# A nanobody against a PadR family transcriptional regulator

Our target is a PadR family transcriptional regulator, with this sequence: MSVRSQLLKGVLDGCVLSIIEKETVYGYELSKKLQEAGLDDVSEGTIYPVLLRLQKNGYIRGDMRPSESGPNRKYYSLTDEGRAALNELAVEWERIAEPVTSLMKRGNKND

Our starting nanobody, numbered sequentially along its chain, is: EVQLVESGGGVVQPGRSLRLSCAASGFTFSDDDMHWVRQAPGKGLEWIGNIDVVGTTDYNPSLKSLVTISRDDSTNTLYLQMNSLRAEDTAIYYCARASGNGSVSYSRDSRGSWGKGTLVTVSS

Every structure and binding outcome here comes from computation rather than measurement.

## CDR2 and CDR3

We begin with V53N, in CDR2, where the binder's Val53 rests against Leu52, Gln55 and Lys56 on a target helix. Once V53N is in the sequence, predicted affinity is lower. The mutant has no reliable pose, but a polar amide plausibly suits this partly greasy patch less well. The start remains the running best.

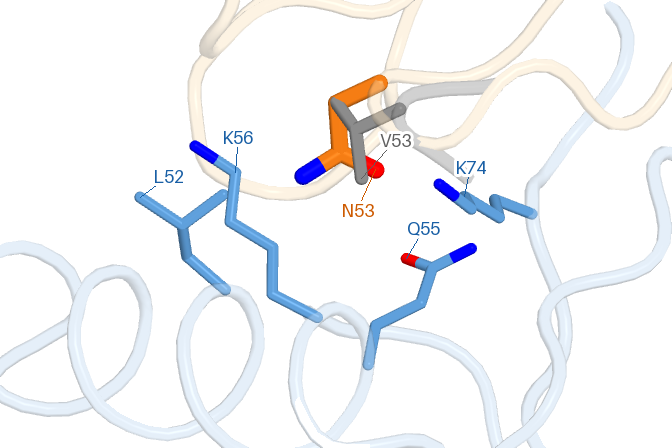
V53N beside target Leu52, Gln55 and Lys56, with the old side chain gray, the new one orange and target residues blue. The close-ups each come from a single predicted structure, whose polar contacts are dashed; a bond that most other predictions lack is treated as absent in the text.

Next is V104D, at a CDR3 valine with no lasting target contact. Relative to the running best, it makes the nanobody a poorer predicted binder. The complex cannot be modelled with confidence, so contacts offer no explanation.

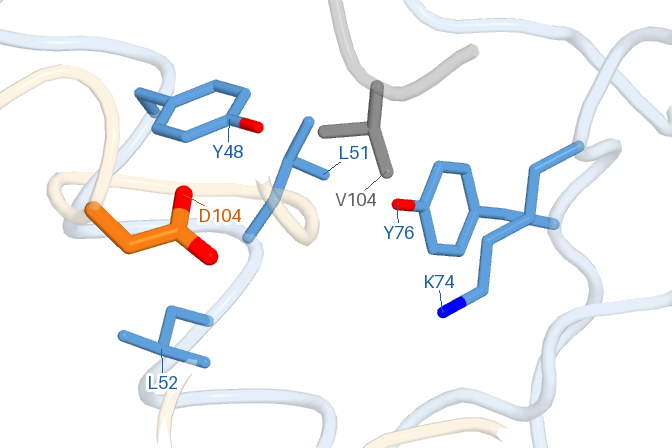
V104D laid onto the earlier design's pose, with target Tyr48, Leu51 and Leu52.

Now consider D58F. The binder's Asp58 lies against target Met64 and hydrogen-bonds to its backbone, close to target Asp63. This mutation is predicted to strengthen binding. Phe58 gives up the hydrogen bond and spreads along the target strand from Gly62 to Met64, probably replacing charge repulsion with useful packing. We carry D58F forward.

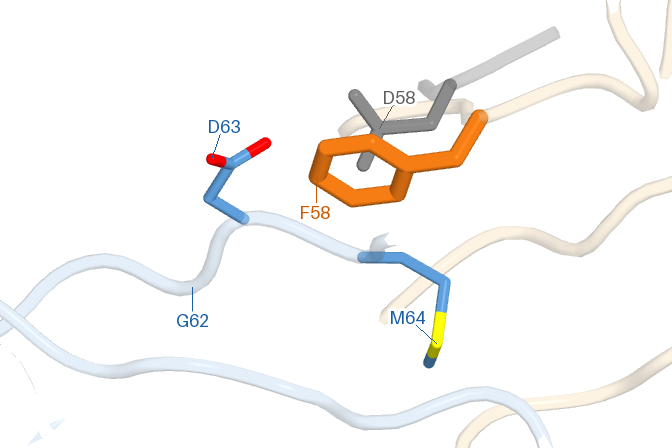
D58F with target Gly62, Asp63 and Met64.

## CDR1 and the helix bearing target Lys56

S30G removes the side chain of a serine whose backbone hydrogen-bonds to target Lys56. One would expect this mutant to bind about as tightly as the running best. Glycine makes the same bond, which needs no side chain. We keep Ser30.

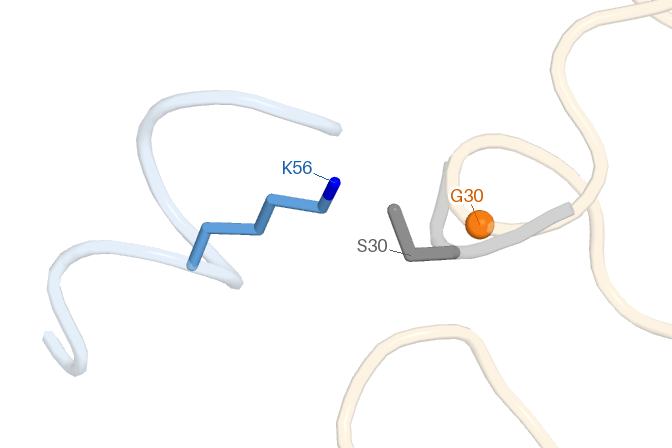
S30G with target Lys56.

Next door, D31W replaces an aspartate that touches target Leu52 and forms a salt bridge with Lys56. Against the running best, D31W likely loses on binding. Tryptophan still reaches Leu52, but it has no charge to offer the lysine, which probably accounts for the drop.

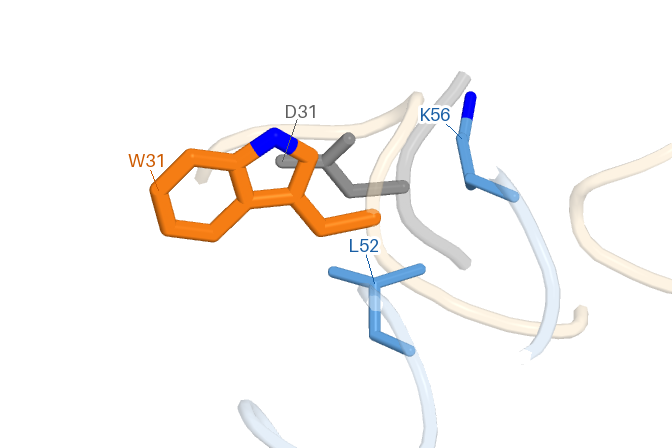
D31W with target Leu52 and Lys56.

D32Y changes the neighbouring aspartate, which has no consistent partner on the target. With D32Y in the sequence, computed affinity is higher. Tyr32 has no consistent partner either, so the contacts leave this gain unexplained. The running best is now D32Y+D58F.

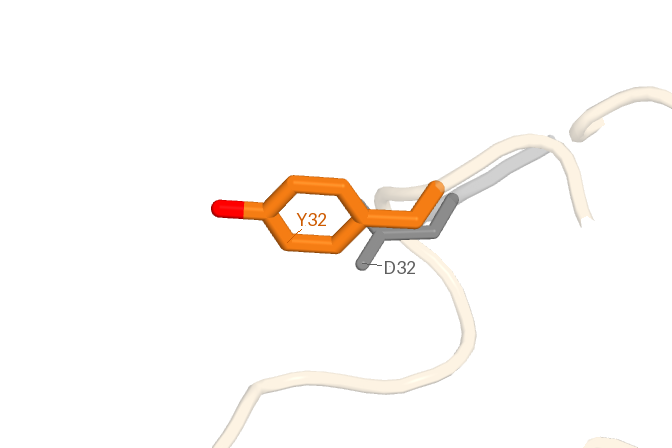
D32Y, with no target residue near enough to draw.

With D31V we return to the binder's Asp31 and its contacts with target Leu52 and Lys56. Relative to the running best, this makes a far poorer binder in the prediction. No dependable pose emerges, though valine cannot form the salt bridge, and that is a reasonable suspect.

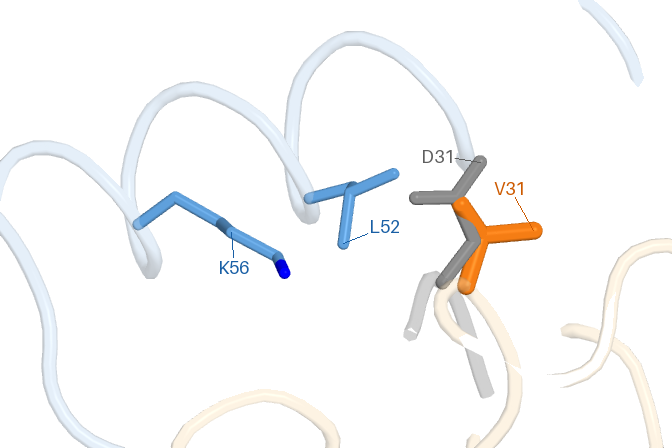
D31V with target Leu52 and Lys56.

S30D puts an acid where the binder's Ser30 meets target Lys56 through its backbone. The mutation leaves modelled binding about as it is. Asp30 keeps that bond and adds a salt bridge to Lys56, while binder Asp52 and Val54 pick up target Gln55. Perhaps a lysine already paired with the binder's Asp31 gains little from a second acid. Ser30 stays.

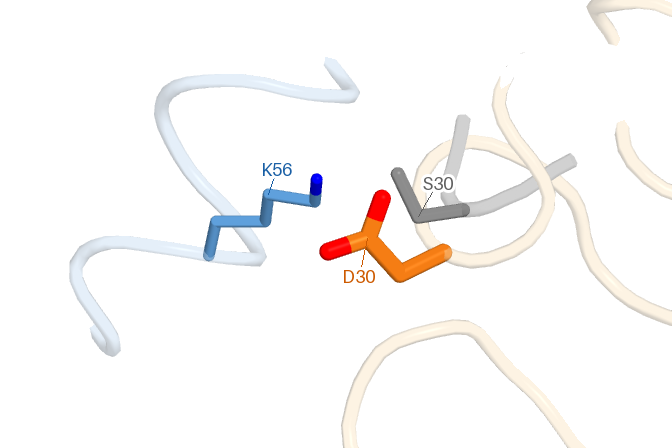
S30D with target Lys56.

## The target's Pro71 loop and Met64 strand

In CDR3, S103A takes the hydroxyl off a serine that only grazes target Pro71 and Asn72. We would expect this mutant to bind about as tightly as the running best. Alanine just brushes Asn72, suggesting that the hydroxyl contributes little. We retain Ser103.

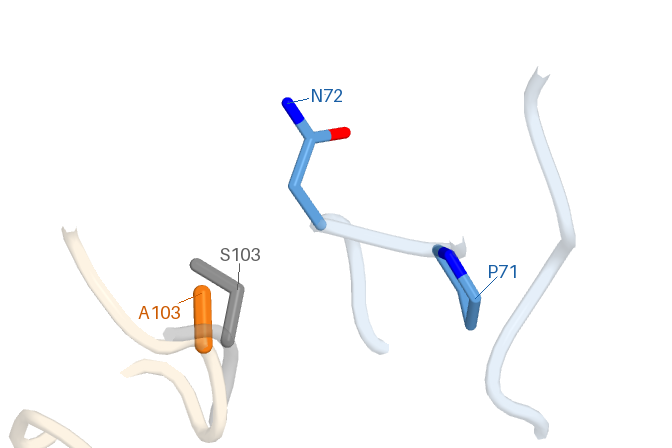
S103A with target Pro71 and Asn72.

F58R puts a positive charge where the binder's Phe58 lies on target Asp63 and Met64. Against the running best, it likely loses on binding. Arg58 does form a salt bridge with Asp63 and still touches Met64. Presumably that pairing, made by a flexible side chain in competition with water, is worth less than the ring's packing.

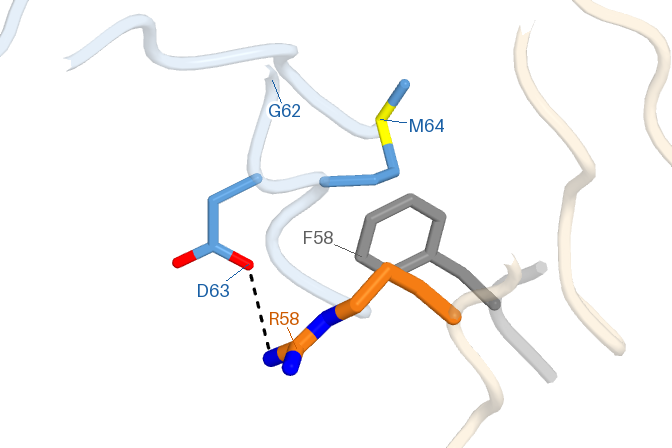
F58R with target Gly62, Asp63 and Met64.

F58Y instead adds a hydroxyl to the ring resting on those same two residues. Once it is in place, predicted affinity is lower. Tyr58 keeps both contacts and hydrogen-bonds to the backbone of target Gly62, but the bond may not repay the cost of stripping water from the hydroxyl. Phenylalanine, the least polar of the four residues seen here, stays.

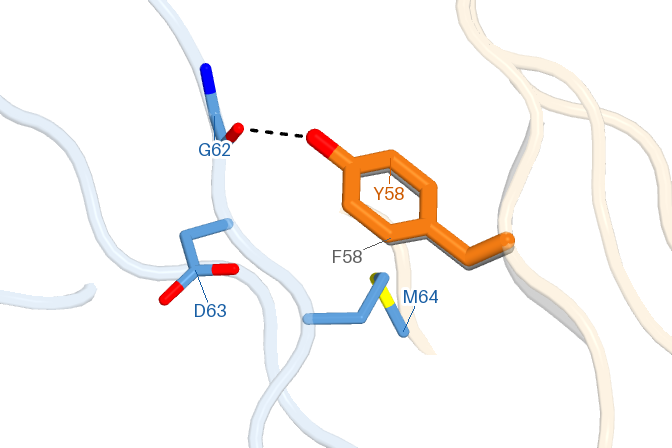
F58Y with target Gly62, Asp63 and Met64.

## Around target Lys74 and Lys56

D33G removes a CDR1 side chain that forms a salt bridge with target Lys74. Relative to the running best, it gives a much poorer predicted binder. Gly33 holds no stable contact. The lost charge pair is the likely cause, and glycine may also loosen the loop.

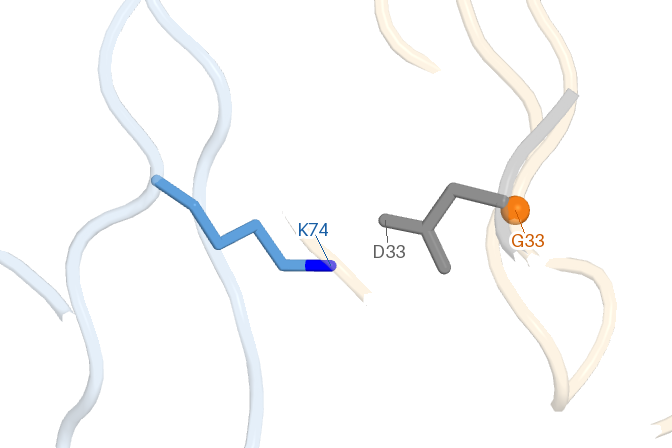
D33G with target Lys74.

D31Y puts a phenol ring in place of the acid that meets target Leu52 and Lys56. This mutation greatly weakens computed binding. Tyr31 keeps Leu52 but loses the salt bridge, and binder Val53 slips off Lys56. Binder Val54 gains target Gln55, and binder Asn101 gains a backbone bond to target Lys74, apparently without compensating. All three replacements of Asp31 point to its charge as what matters.

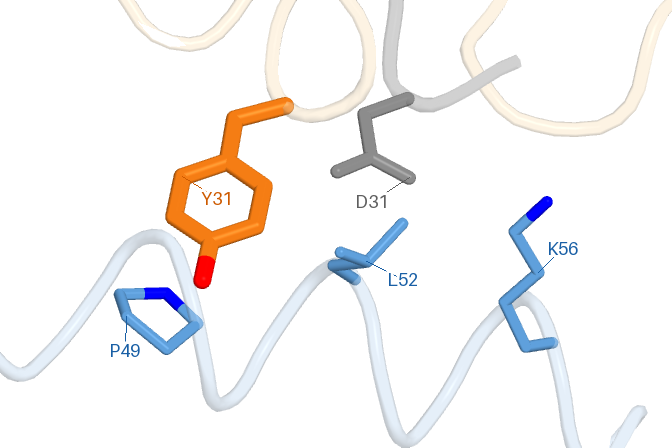
D31Y with target Pro49, Leu52 and Lys56.

D52W enlarges the binder's Asp52, in CDR2, which only skims target Lys74. One would expect this mutant to bind far more weakly than the running best. There is no trustworthy pose to inspect. The indole may be too bulky, or the acid may matter more than its faint contact suggests.

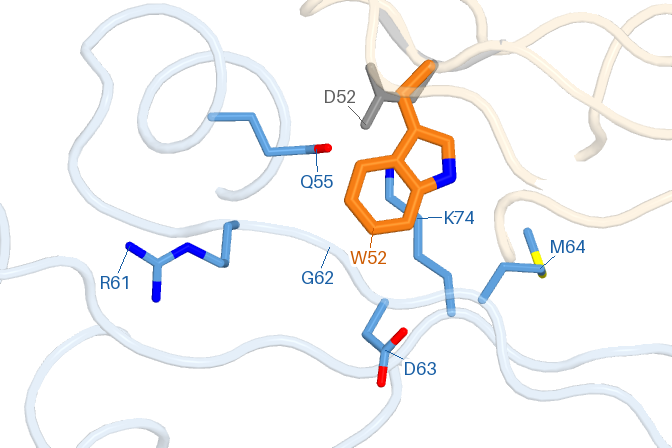
D52W laid onto the earlier design's pose, with target Gln55, Met64 and Lys74.

## Target Tyr48 and the surrounding surface

G100F adds a ring to a CDR3 glycine that makes only glancing contact with target Tyr48. Against the running best, it likely wins on binding by a wide margin. Phe100 nestles against target Gly27, Glu44, Ile47 and Tyr48, apparently filling space that glycine leaves empty. Nearby, binder Asp31 gains a backbone hydrogen bond to Tyr48, binder Tyr32 settles against that same tyrosine, and binder Asn101 meets target Tyr26. We carry G100F forward.

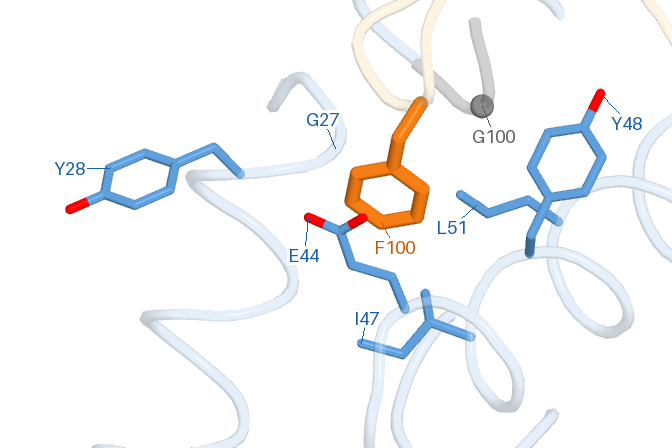
G100F with target Gly27, Glu44, Ile47 and Tyr48.

D33H revisits the binder's Asp33, which both leans on target Lys74 and pairs with its charge. With histidine there, predicted affinity is far lower. His33 still touches the lysine, but the salt bridge is gone. Binder Phe100 loses target Gly27, and binder Asn101 loses target Tyr26 and its backbone bond to Lys74, despite new contacts in CDR2. Together with D33G, this suggests the position needs its negative charge.

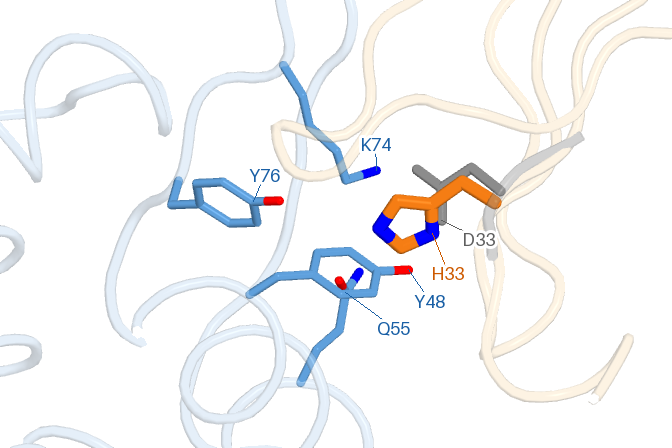
D33H with target Tyr48, Gln55, Lys74 and Tyr76.

Y106F trims the hydroxyl from a CDR3 tyrosine that scarcely reaches target Pro71. Relative to the running best, it makes an equivalent binder in the model. Phe106 has no persistent contact, consistent with a peripheral role. We keep Tyr106.

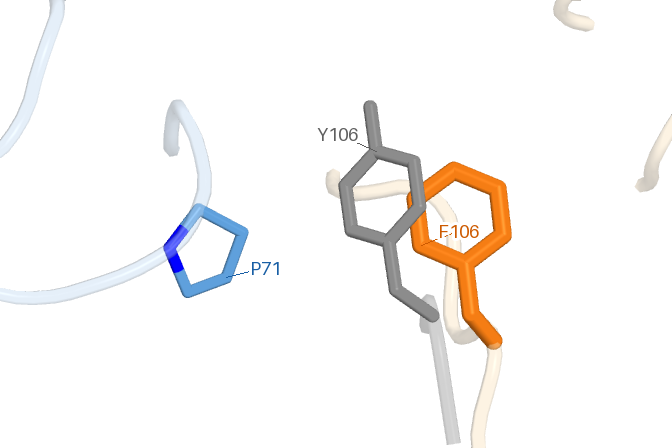
Y106F with target Pro71.

V53T swaps a methyl for a hydroxyl on the binder's Val53, now resting on target Leu52 and Gln55. The mutation is predicted to weaken binding. Thr53 holds only Leu52, although binder Asp52 and Val54 take up Gln55. Threonine has nearly valine's shape, so polarity is the likely problem, as with asparagine. Val53 stays.

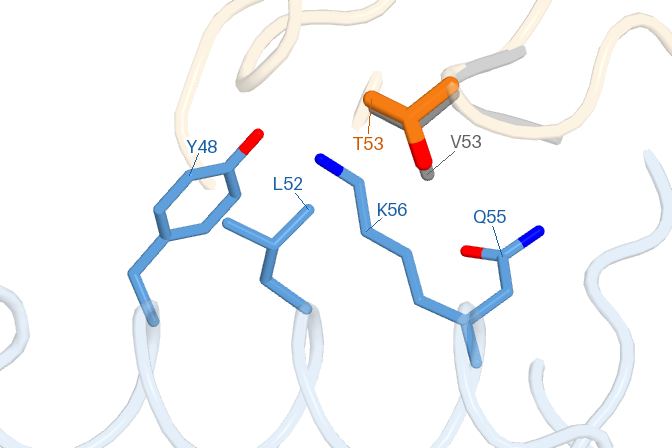
V53T with target Leu52, Gln55 and Lys56.

## The whole interface

The best design overall is D32Y+D58F+G100F, which has a confidently modelled interface and is predicted to bind far better than the start. Its sequence is: EVQLVESGGGVVQPGRSLRLSCAASGFTFSDYDMHWVRQAPGKGLEWIGNIDVVGTTFYNPSLKSLVTISRDDSTNTLYLQMNSLRAEDTAIYYCARASFNGSVSYSRDSRGSWGKGTLVTVSS

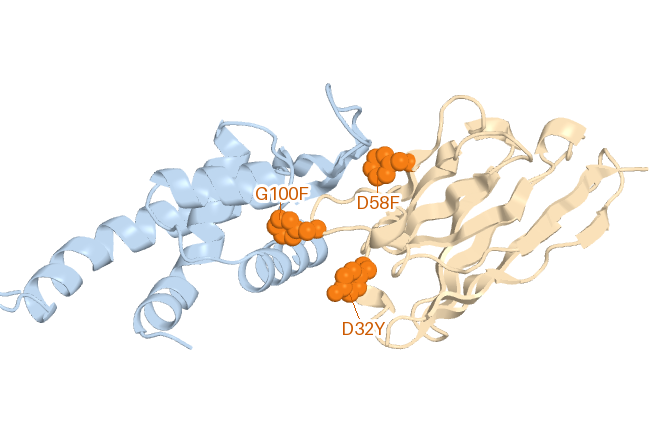
The final complex, with the target pale blue, the binder pale orange and the side chains changed by D32Y+D58F+G100F as orange spheres.

So what does this target want? The predictions favor aspartates at binder positions 31 and 33, paired with target Lys56 and Lys74. They also favor nonpolar packing: the binder's Phe100 against target Ile47 and Tyr48, its Phe58 along target Asp63 and Met64, and its Val53 against target Leu52 and Gln55. Tyrosine is preferred to aspartate at binder position 32, although that advantage appears before it has any contact with Tyr48.

Binder positions 30, 103 and 106 tolerate the changes tried, with no predicted gain. The predictions argue against removing either salt-bridging acid, making binder position 53 or 58 more polar, and placing tryptophan at 52 or aspartate at 104. Above all, they favor keeping both target lysines paired while covering the neighbouring surface with well-fitting hydrophobic side chains.